Substitutions in a minibinder against DNA polymerase III subunit chi

The target was the chi subunit of bacterial DNA polymerase III: MSDITFYVLPTASQHERYVFTCKLIEKAYRTGVFCYVLTDDNAQSQRIDDLLWTFRAGSFIPHQIYVGEAPAIPQVLIGTLPPPKDWQNTVLNLSSNCTTANRVLEILDNSEATKATGRQRYRQYKDAGHELTTHKM

The starting design was a helical minibinder of 81 residues: GEEEEKAEEKLRRVLPRFVRELKRRLKAAGFDEDDVEEYVEFLGDFFARWLKRNRRFEKMSDREADRLVNEEVELLVRALQ

Predicted structure:
Amino acid sequence: MSDITFYVLPTASQHERYVFTCKLIEKAYRTGVFCYVLTDDNAQSQRIDDLLWTFRAGSFIPHQIYVGEAPAIPQVLIGTLPPPKDWQNTVLNLSSNCTTANRVLEILDNSEATKATGRQRYRQYKDAGHELTTHKM
Amino acid sequence: GEEEEKAEEKLRRVLPRFVRELKRRLKAAGFDEDDVEEYVEFLGDFFARWLKRNRRFEKMSDREADRLVNEEVELLVRALQ
């Protein structure tokens, strides 16, 4: 069973969705947690990787793209593959697919495509018996 | 160019400070010498790359830079434990 939180943003901007994702990564990092960011493809992974370098002046968050071998040094990972064992505390889901972790954070913008797939995942999580919380931002 | 010169100045001024503080804090946190060396090498390189992309330290005084390095190293070591 996962603790699933949906963040529903008022913007249809993909960029603002990704900036919000980086802010959540920073929040977790400041509490001692390195998140895993689950994406649909390499382009999406690269967008988050690039943004983490500069999304907020002065934010220093070690990170890399995950391609199947977990690094020895803890850090934020971004990838299309399932999170490795030690990165299952908090998963930020930008992908089209449901996932499991201790905490799953679903970040939705207000675009029709994102809302449609997000509603589908919400139903899947609910039907599977997960705990769901929704924050309209 | 000018951006490379600014980045090189920041690296010369701030990177040794980051490396020293990170090494000190990892040892104090109980990491063994081999781990400290591995962590400092990786994270020092990452910090150098971050400095080139980020303008936070560009116009800071030495005192401000020391404070911010201490804060970032503290967060980092806490997350690594």
């Amino acid at each position: 069973m996962s603790d699933i939180t949906f963040y529903v943003l008022p913007t249809a901007s993909q960029h603002e969705r990704y900036v919000f994702t980086c802010k959540l990564i920073e929040k977790a990092y400041r509490t001692g947690v390195f998140c895993y960011v689950l994406t649909d493809d390499n382009a999406q992974s690269q967008r988050i990787d690039d943004l983490l370098w500069t999304f907020r002046a002065g934010s220093f968050i070690p990170h890399q793209i995950y391609v199947g071998e977990a690094p020895a040094i803890p850090q934020v990972l971004i990838g299309t593959l399932p999170p490795p064992k030690d990165w299952q505390n908090t998963v930020l889901n930008l992908s089209s697919n449901c996932t499991t972790a201790n905490r799953v954070l679903e970040i939705l913008d207000n675009s029709e495509a994102t809302k449609a797939t997000g509603r589908q995942r919400y139903r899947q999580y609910k039907d599977a018996g997960h705990e769901l919380t929704t924050h309209k931002m | 160019g000018e951006e490379e010169e600014k980045a090189e100045e920041k690296l010369r001024r701030v990177l040794p400070r980051f490396v020293r503080e990170l090494k000190r804090r990892l040892k104090a946190a109980g990491f063994d010498e081999d781990d400290v060396e591995e962590y400092v090498e990786f994270l020092g390189d990452f910090f150098a790359r971050w400095l080139k992309r980020n303008r936070r330290f560009e116009k800071m005084s030495d005192r401000e830079a020391d404070r911010l390095v201490n804060e970032e190293v503290e967060l980092l070591v806490r997350a690594l434990q």

The site on the target centered on a loop running from Ala57 to Pro62, which offered exposed backbone and the ring of Phe60. Target Trp53 flanked it on one side, and Tyr29, Phe34, Ile73 and Pro74 formed a largely hydrophobic patch on the other. The binder covered this surface mainly with its second and third helices. All structures and effects on binding were computed, not measured.

The first mutant changed binder arginine 49 to tyrosine and arginine 53 to lysine. Both arginines lay in the second helix, against target Trp53. The modelled interface deteriorated sharply. Tyr49 still met the tryptophan, but Lys53 only grazed target Thr54, and contacts with target Gly32, Gly58 and Pro74 were lost elsewhere. A rigid ring may have fitted less well than a flexible chain, although the pair did not separate the two effects.

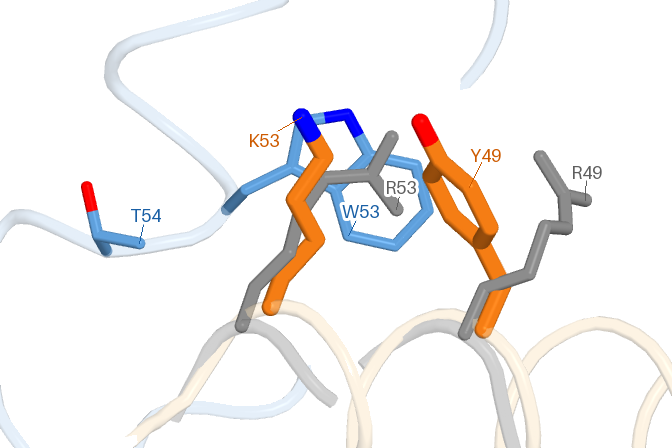
Arginine 49 to tyrosine and arginine 53 to lysine beside target Trp53 and Thr54, with old side chains gray, new ones orange and target residues blue. Throughout, dashed lines are the polar contacts of just the one model drawn; the text goes by what most predictions agree on, which may be fewer bonds.

With the starting design still the current lead, arginine 49, resting on target Trp53, was changed to lysine. The substitution was predicted to be neutral and was not kept. Lysine preserved the contact, probably because it too can lay a long, positively charged chain against an aromatic ring.

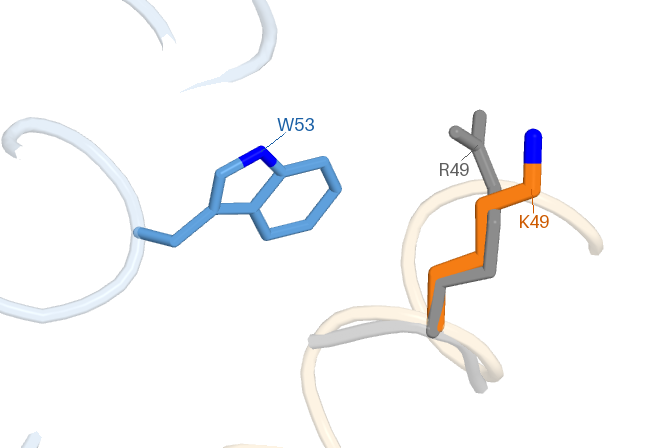
Arginine 49 to lysine beside target Trp53.

The same neighbor of target Trp53, arginine 49, was then changed to tryptophan. Predicted affinity fell steeply. The binder could not be placed reliably on the target, so no new contacts could be read, but the result suggested that this position accommodated aromatic bulk poorly.

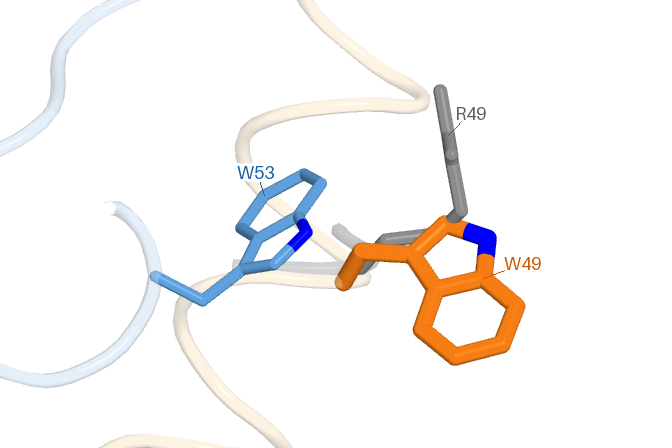
Arginine 49 to tryptophan beside target Trp53.

In the third helix, glutamate 72, which only brushed target Tyr29, Gly58 and Phe60, was changed to asparagine. Predicted affinity hardly moved, and the current lead stood. Asn72 settled against Phe60 while binder Arg56 lost its packing with target Gly58, perhaps an even exchange.

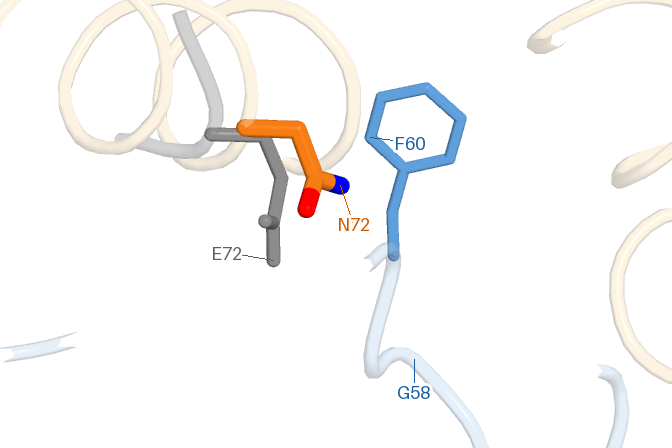
Glutamate 72 to asparagine near target Gly58 and Phe60.

The next mutant combined phenylalanine 46 to glutamine with glutamate 58 to proline. Phe46, in the second helix, touched target Trp53 and the stretch from Phe60 to His63, whereas Glu58 sat in a binder loop without a steady partner. The modelled interface improved, and this mutant became the current lead. Gln46 touched only Trp53 and Phe60, and Pro58 stayed off the target. Elsewhere, binder Trp50 and Asn54 engaged target Ala57, and target Phe60 gained contact with binder Glu72 while losing Phe18. Glutamine may have let the target loop seat better, or proline may have stiffened the binder loop; neither was tested alone.

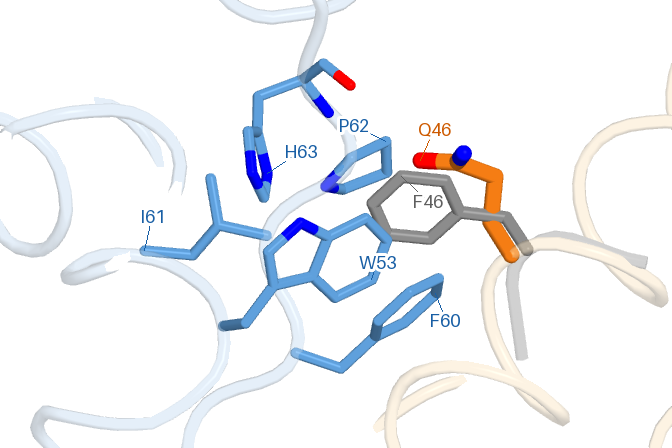
Phenylalanine 46 to glutamine among target Trp53, Phe60, Ile61, Pro62 and His63.

On this background, tryptophan 50 was changed to glutamine and asparagine 54 to valine. Trp50 reached from the second helix across target Trp53 and Ala57 through Phe60, hydrogen bonding to the Ser59 backbone, while Asn54, in the following loop, bonded to the Ala57 backbone. The pair was computed to be strongly unfavorable. Gln50 bonded to the target backbone at Trp53 and Ser59 but no longer covered Ala57 or Gly58, and Val54 scarcely reached the target. Both the smaller surface and valine's lack of a polar side chain could have contributed.

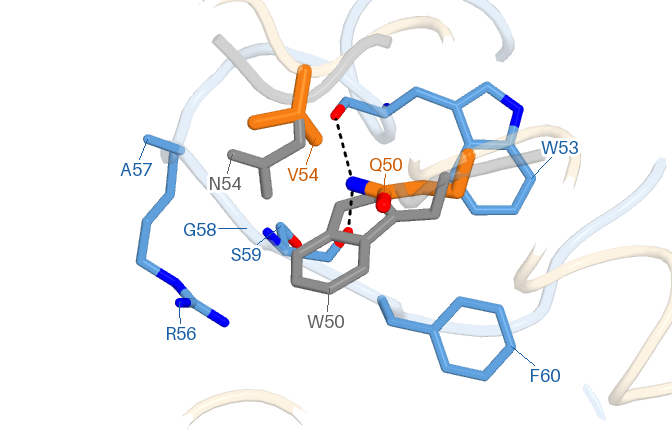
Tryptophan 50 to glutamine and asparagine 54 to valine near target Trp53 and Arg56 through Phe60.

Arginine 49 to lysine was tried again in the current lead, where the arginine still leaned on target Trp53. The modelled interface was essentially unchanged. Lysine made the same contact, and arginine was retained.

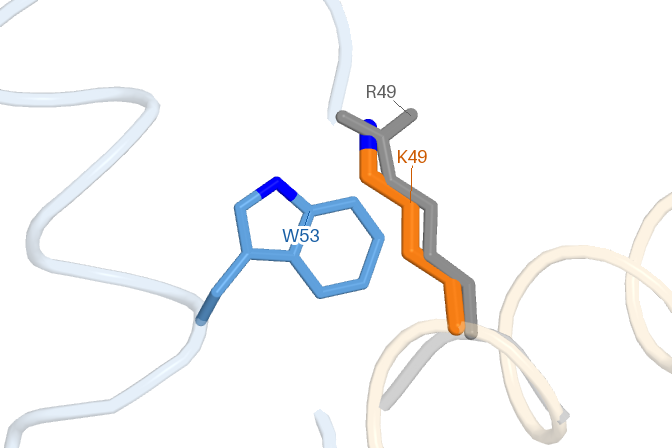
Arginine 49 to lysine next to target Trp53.

Aspartate 35, in the second helix and without lasting target contact, was changed to lysine. This charge reversal was predicted to be neutral and was set aside. Lys35 found no partner either, presumably lying too far from the site.

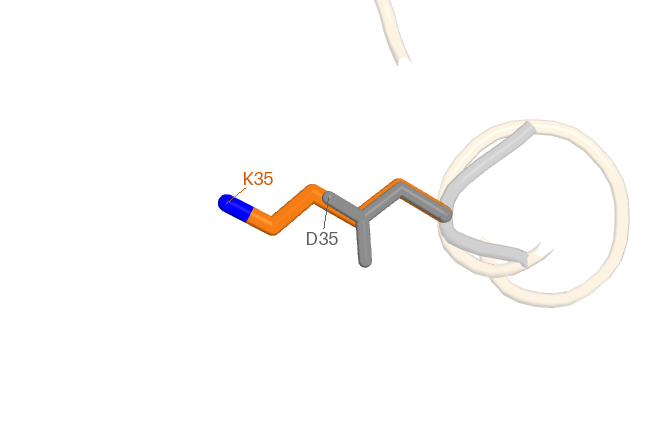
Aspartate 35 to lysine, with no target residue near enough to draw.

Another mutant changed tryptophan 50 to leucine and arginine 53 to asparagine. Both original residues touched target Trp53, and the binder tryptophan also spanned the central loop. Predicted affinity fell markedly. Leu50 reached only target Ser59 and Phe60, Asn53 made little contact, and the binder shifted, breaking the bond from its Asn54 to target Ala57. Leucine lacks tryptophan's broad ring and hydrogen bond donor, a plausible cause, though shortening binder residue 53 may also have mattered.

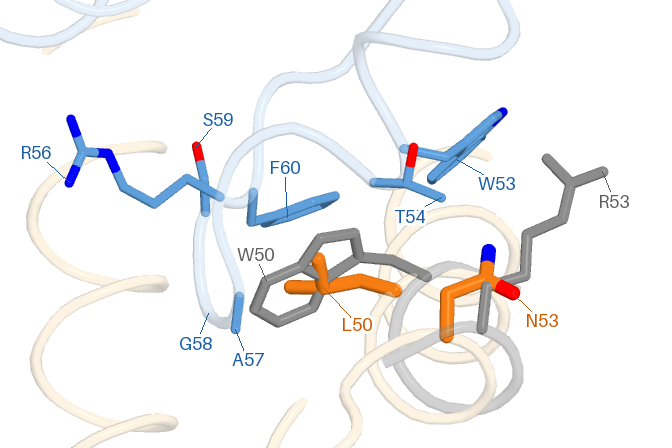
Tryptophan 50 to leucine and arginine 53 to asparagine near target Trp53, Thr54 and Arg56 through Phe60.

In the third helix, glutamate 72 and leucine 76 were each changed to tyrosine. In the current lead, Glu72 touched target Phe60 and bonded to its backbone, and Leu76 lay against target Phe60 and Pro62. The combination was predicted to be highly deleterious. Tyr72 added hydrogen bonds to target Arg30 and Gly58, and Tyr76 left Phe60 to reach target Tyr29, Phe34 and Pro74. However, binder Trp50, Ala79 and Leu80 lost contact with target Ala57, Tyr29 and Phe34, respectively. The large rings seemed to gain their contacts at the expense of existing packing.

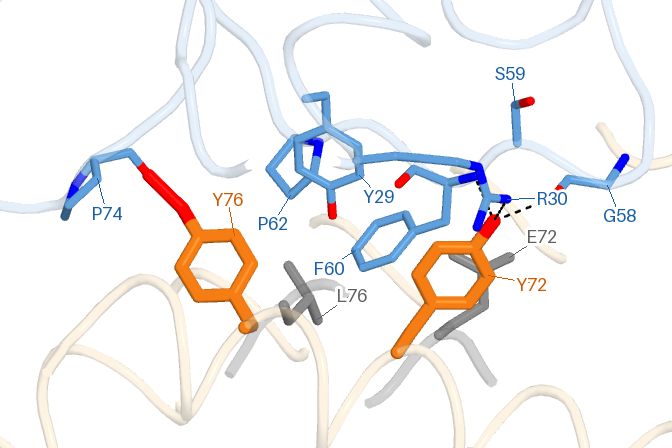
Glutamate 72 to tyrosine and leucine 76 to tyrosine among target Tyr29, Arg30, Gly58, Phe60, Pro62 and Pro74.

Glutamate 72 to asparagine was then revisited, this time with the glutamate already engaging the backbone of target Phe60. Predicted affinity rose, and the substitution joined Gln46 and Pro58 in the current lead. Asn72 kept the Phe60 contacts and also bonded to the backbone of target Gly58. Binder Leu68 now touched Gly58, and the backbone of binder Leu76 bonded to target Tyr29. A short amide, able both to donate and to accept hydrogen bonds, probably suited the exposed loop. Its earlier neutrality suggested that the benefit depended on the intervening substitutions.

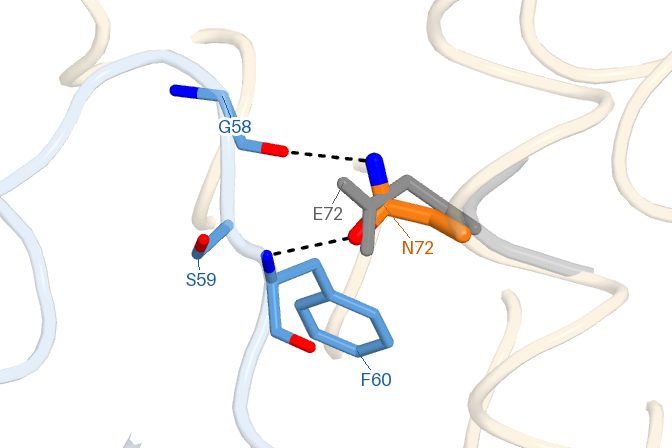
Glutamate 72 to asparagine beside target Gly58, Ser59 and Phe60.

Leucine 76, which contacted target Tyr29, Phe60 and Pro62, was next changed to methionine. The modelled interface deteriorated. Met76 retained only Pro62, and binder Ala79 parted from target Gly32. Branched leucine probably filled this space better than the slender, more flexible methionine.

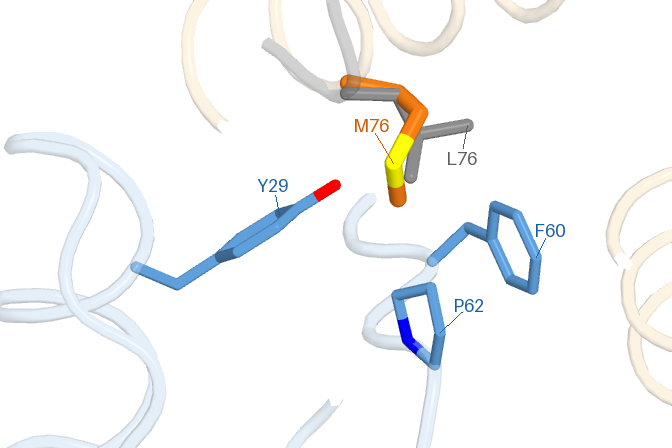
Leucine 76 to methionine among target Tyr29, Phe60 and Pro62.

With Asn72 in place, arginine 49 to lysine was repeated at the contact with target Trp53. Predicted affinity held steady, and the current lead was kept. Lysine again lay against the ring, consistent with the two basic residues being interchangeable here.

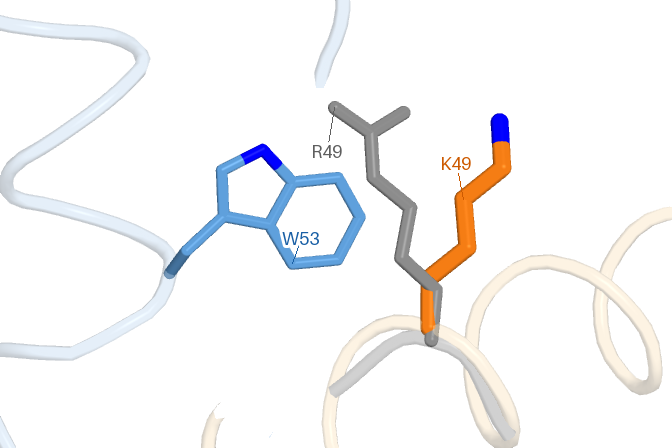
Arginine 49 to lysine alongside target Trp53.

One helical turn away, binder arginine 53, also against target Trp53, was changed to leucine. The effect was computed to be neutral, so arginine stayed. Leucine maintained the packing, implying that this contact relied more on hydrocarbon surface than on charge.

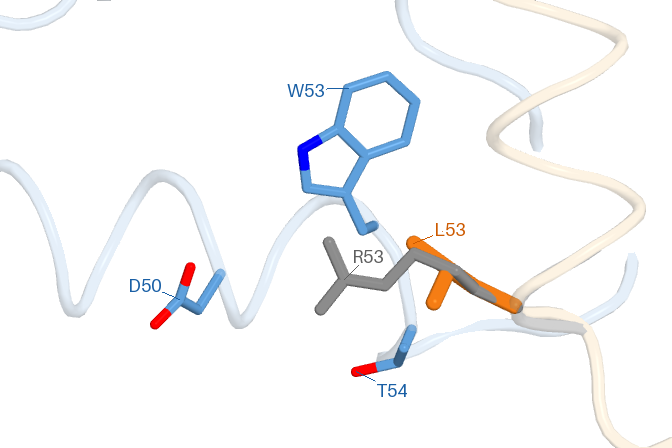
Arginine 53 to leucine near target Asp50, Trp53 and Thr54.

Aspartate 66, a third-helix residue with no stable target partner, was changed to asparagine. The modelled interface neither improved nor deteriorated, and the substitution was dropped. Asn66 likewise stayed clear of the target, which probably explained why losing the charge mattered little.

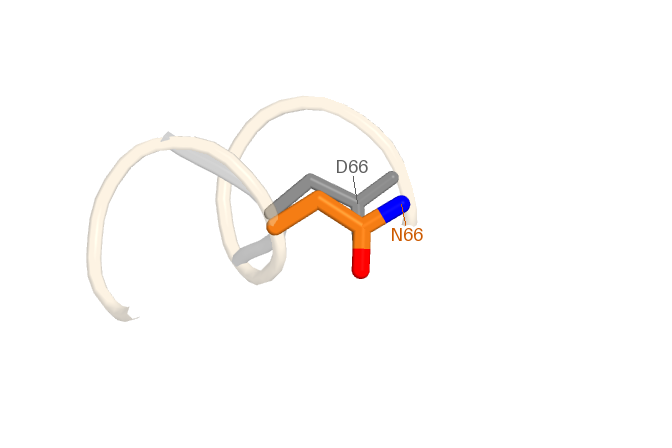
Aspartate 66 to asparagine, with no target residue close enough to show.

Asparagine 72 to phenylalanine was paired with alanine 79 to serine. Asn72 bonded to the target backbone at Gly58 and Phe60, and Ala79 nestled among target Tyr29, Gly32 and Phe34. The mutant was computed to be unfavorable. Phe72 lay along the target loop without those bonds, Ser79 lost Gly32, and binder Trp50 gave up some of its contacts. The cost may have come from the missing hydrogen bonds, from placing a hydroxyl in a hydrophobic patch, or from both.

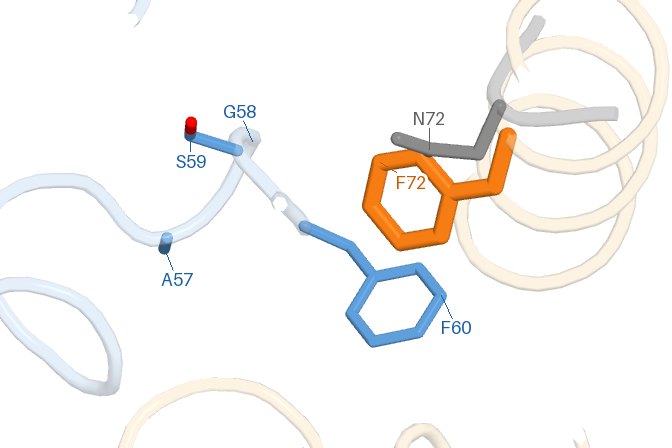
Asparagine 72 to phenylalanine beside target Ala57 through Phe60.

Arginine 49 to lysine was then combined with leucine 80 to tyrosine. The arginine touched target Trp53, and Leu80, at the end of the third helix, touched target Phe34 and Pro74. The pair was predicted to be neutral and was not adopted. Lys49 kept its contact, while Tyr80 added packing with target Ile73 and a bond to the Pro74 backbone. These gains may have been offset, since binder Leu76 lost its bond to target Tyr29 and binder Ala79 left target Gly32.

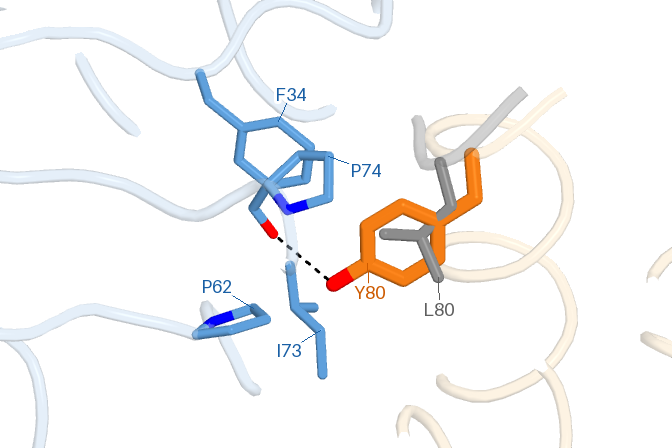
Leucine 80 to tyrosine among target Phe34, Pro62, Ile73 and Pro74.

Leucine 80 to tyrosine was also paired with arginine 53 to lysine, altering the residues on target Phe34 and Pro74 and on target Trp53, respectively. Predicted affinity remained level with that of the current lead, which was retained. Lys53 stayed on the tryptophan, and Tyr80 was accompanied by the same gains and losses as before. This apparent tolerance of Lys53 pointed to Tyr49 as the likelier liability in the first mutant.

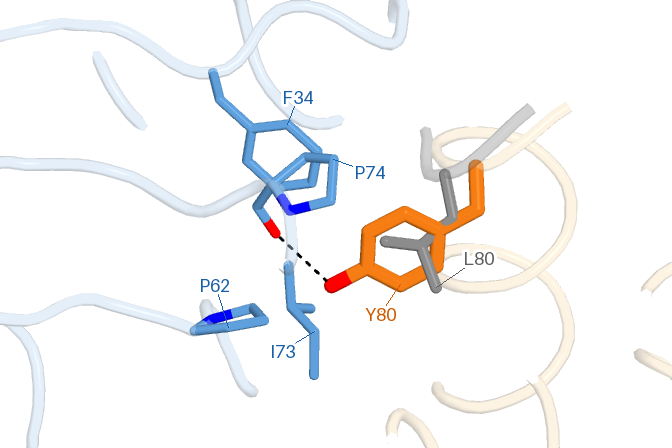
Leucine 80 to tyrosine near target Phe34, Pro62, Ile73 and Pro74.

The best design overall carried phenylalanine 46 to glutamine, glutamate 58 to proline and glutamate 72 to asparagine. Its interface was modelled with confidence and computed to be far more favorable than that of the starting design.

Its sequence was: GEEEEKAEEKLRRVLPRFVRELKRRLKAAGFDEDDVEEYVEFLGDQFARWLKRNRRFPKMSDREADRLVNENVELLVRALQ

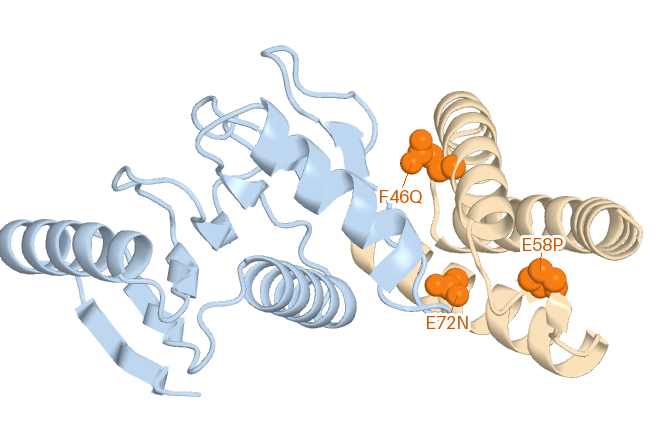
The whole final complex, with the target pale blue, the binder pale orange and side chains that differ from the start as orange spheres.

Taken together, the predictions favored a binder that both covered the target loop from Ala57 to Phe60 and hydrogen bonded to its backbone, using a broad tryptophan at binder position 50 and short amides at 54 and 72. Gln46 and Pro58 were favored as a pair. The target's hydrophobic surface was best met by leucine at binder position 76, with alanine at 79 and either leucine or tyrosine at 80. Against target Trp53, the predictions favored arginine or lysine at binder position 49 and a side chain with enough hydrocarbon to reach the ring at 53. They argued against aromatic rings at 49, methionine at 76, and combinations that shrank Trp50 or put large rings at 72 and 76, even where new hydrogen bonds appeared.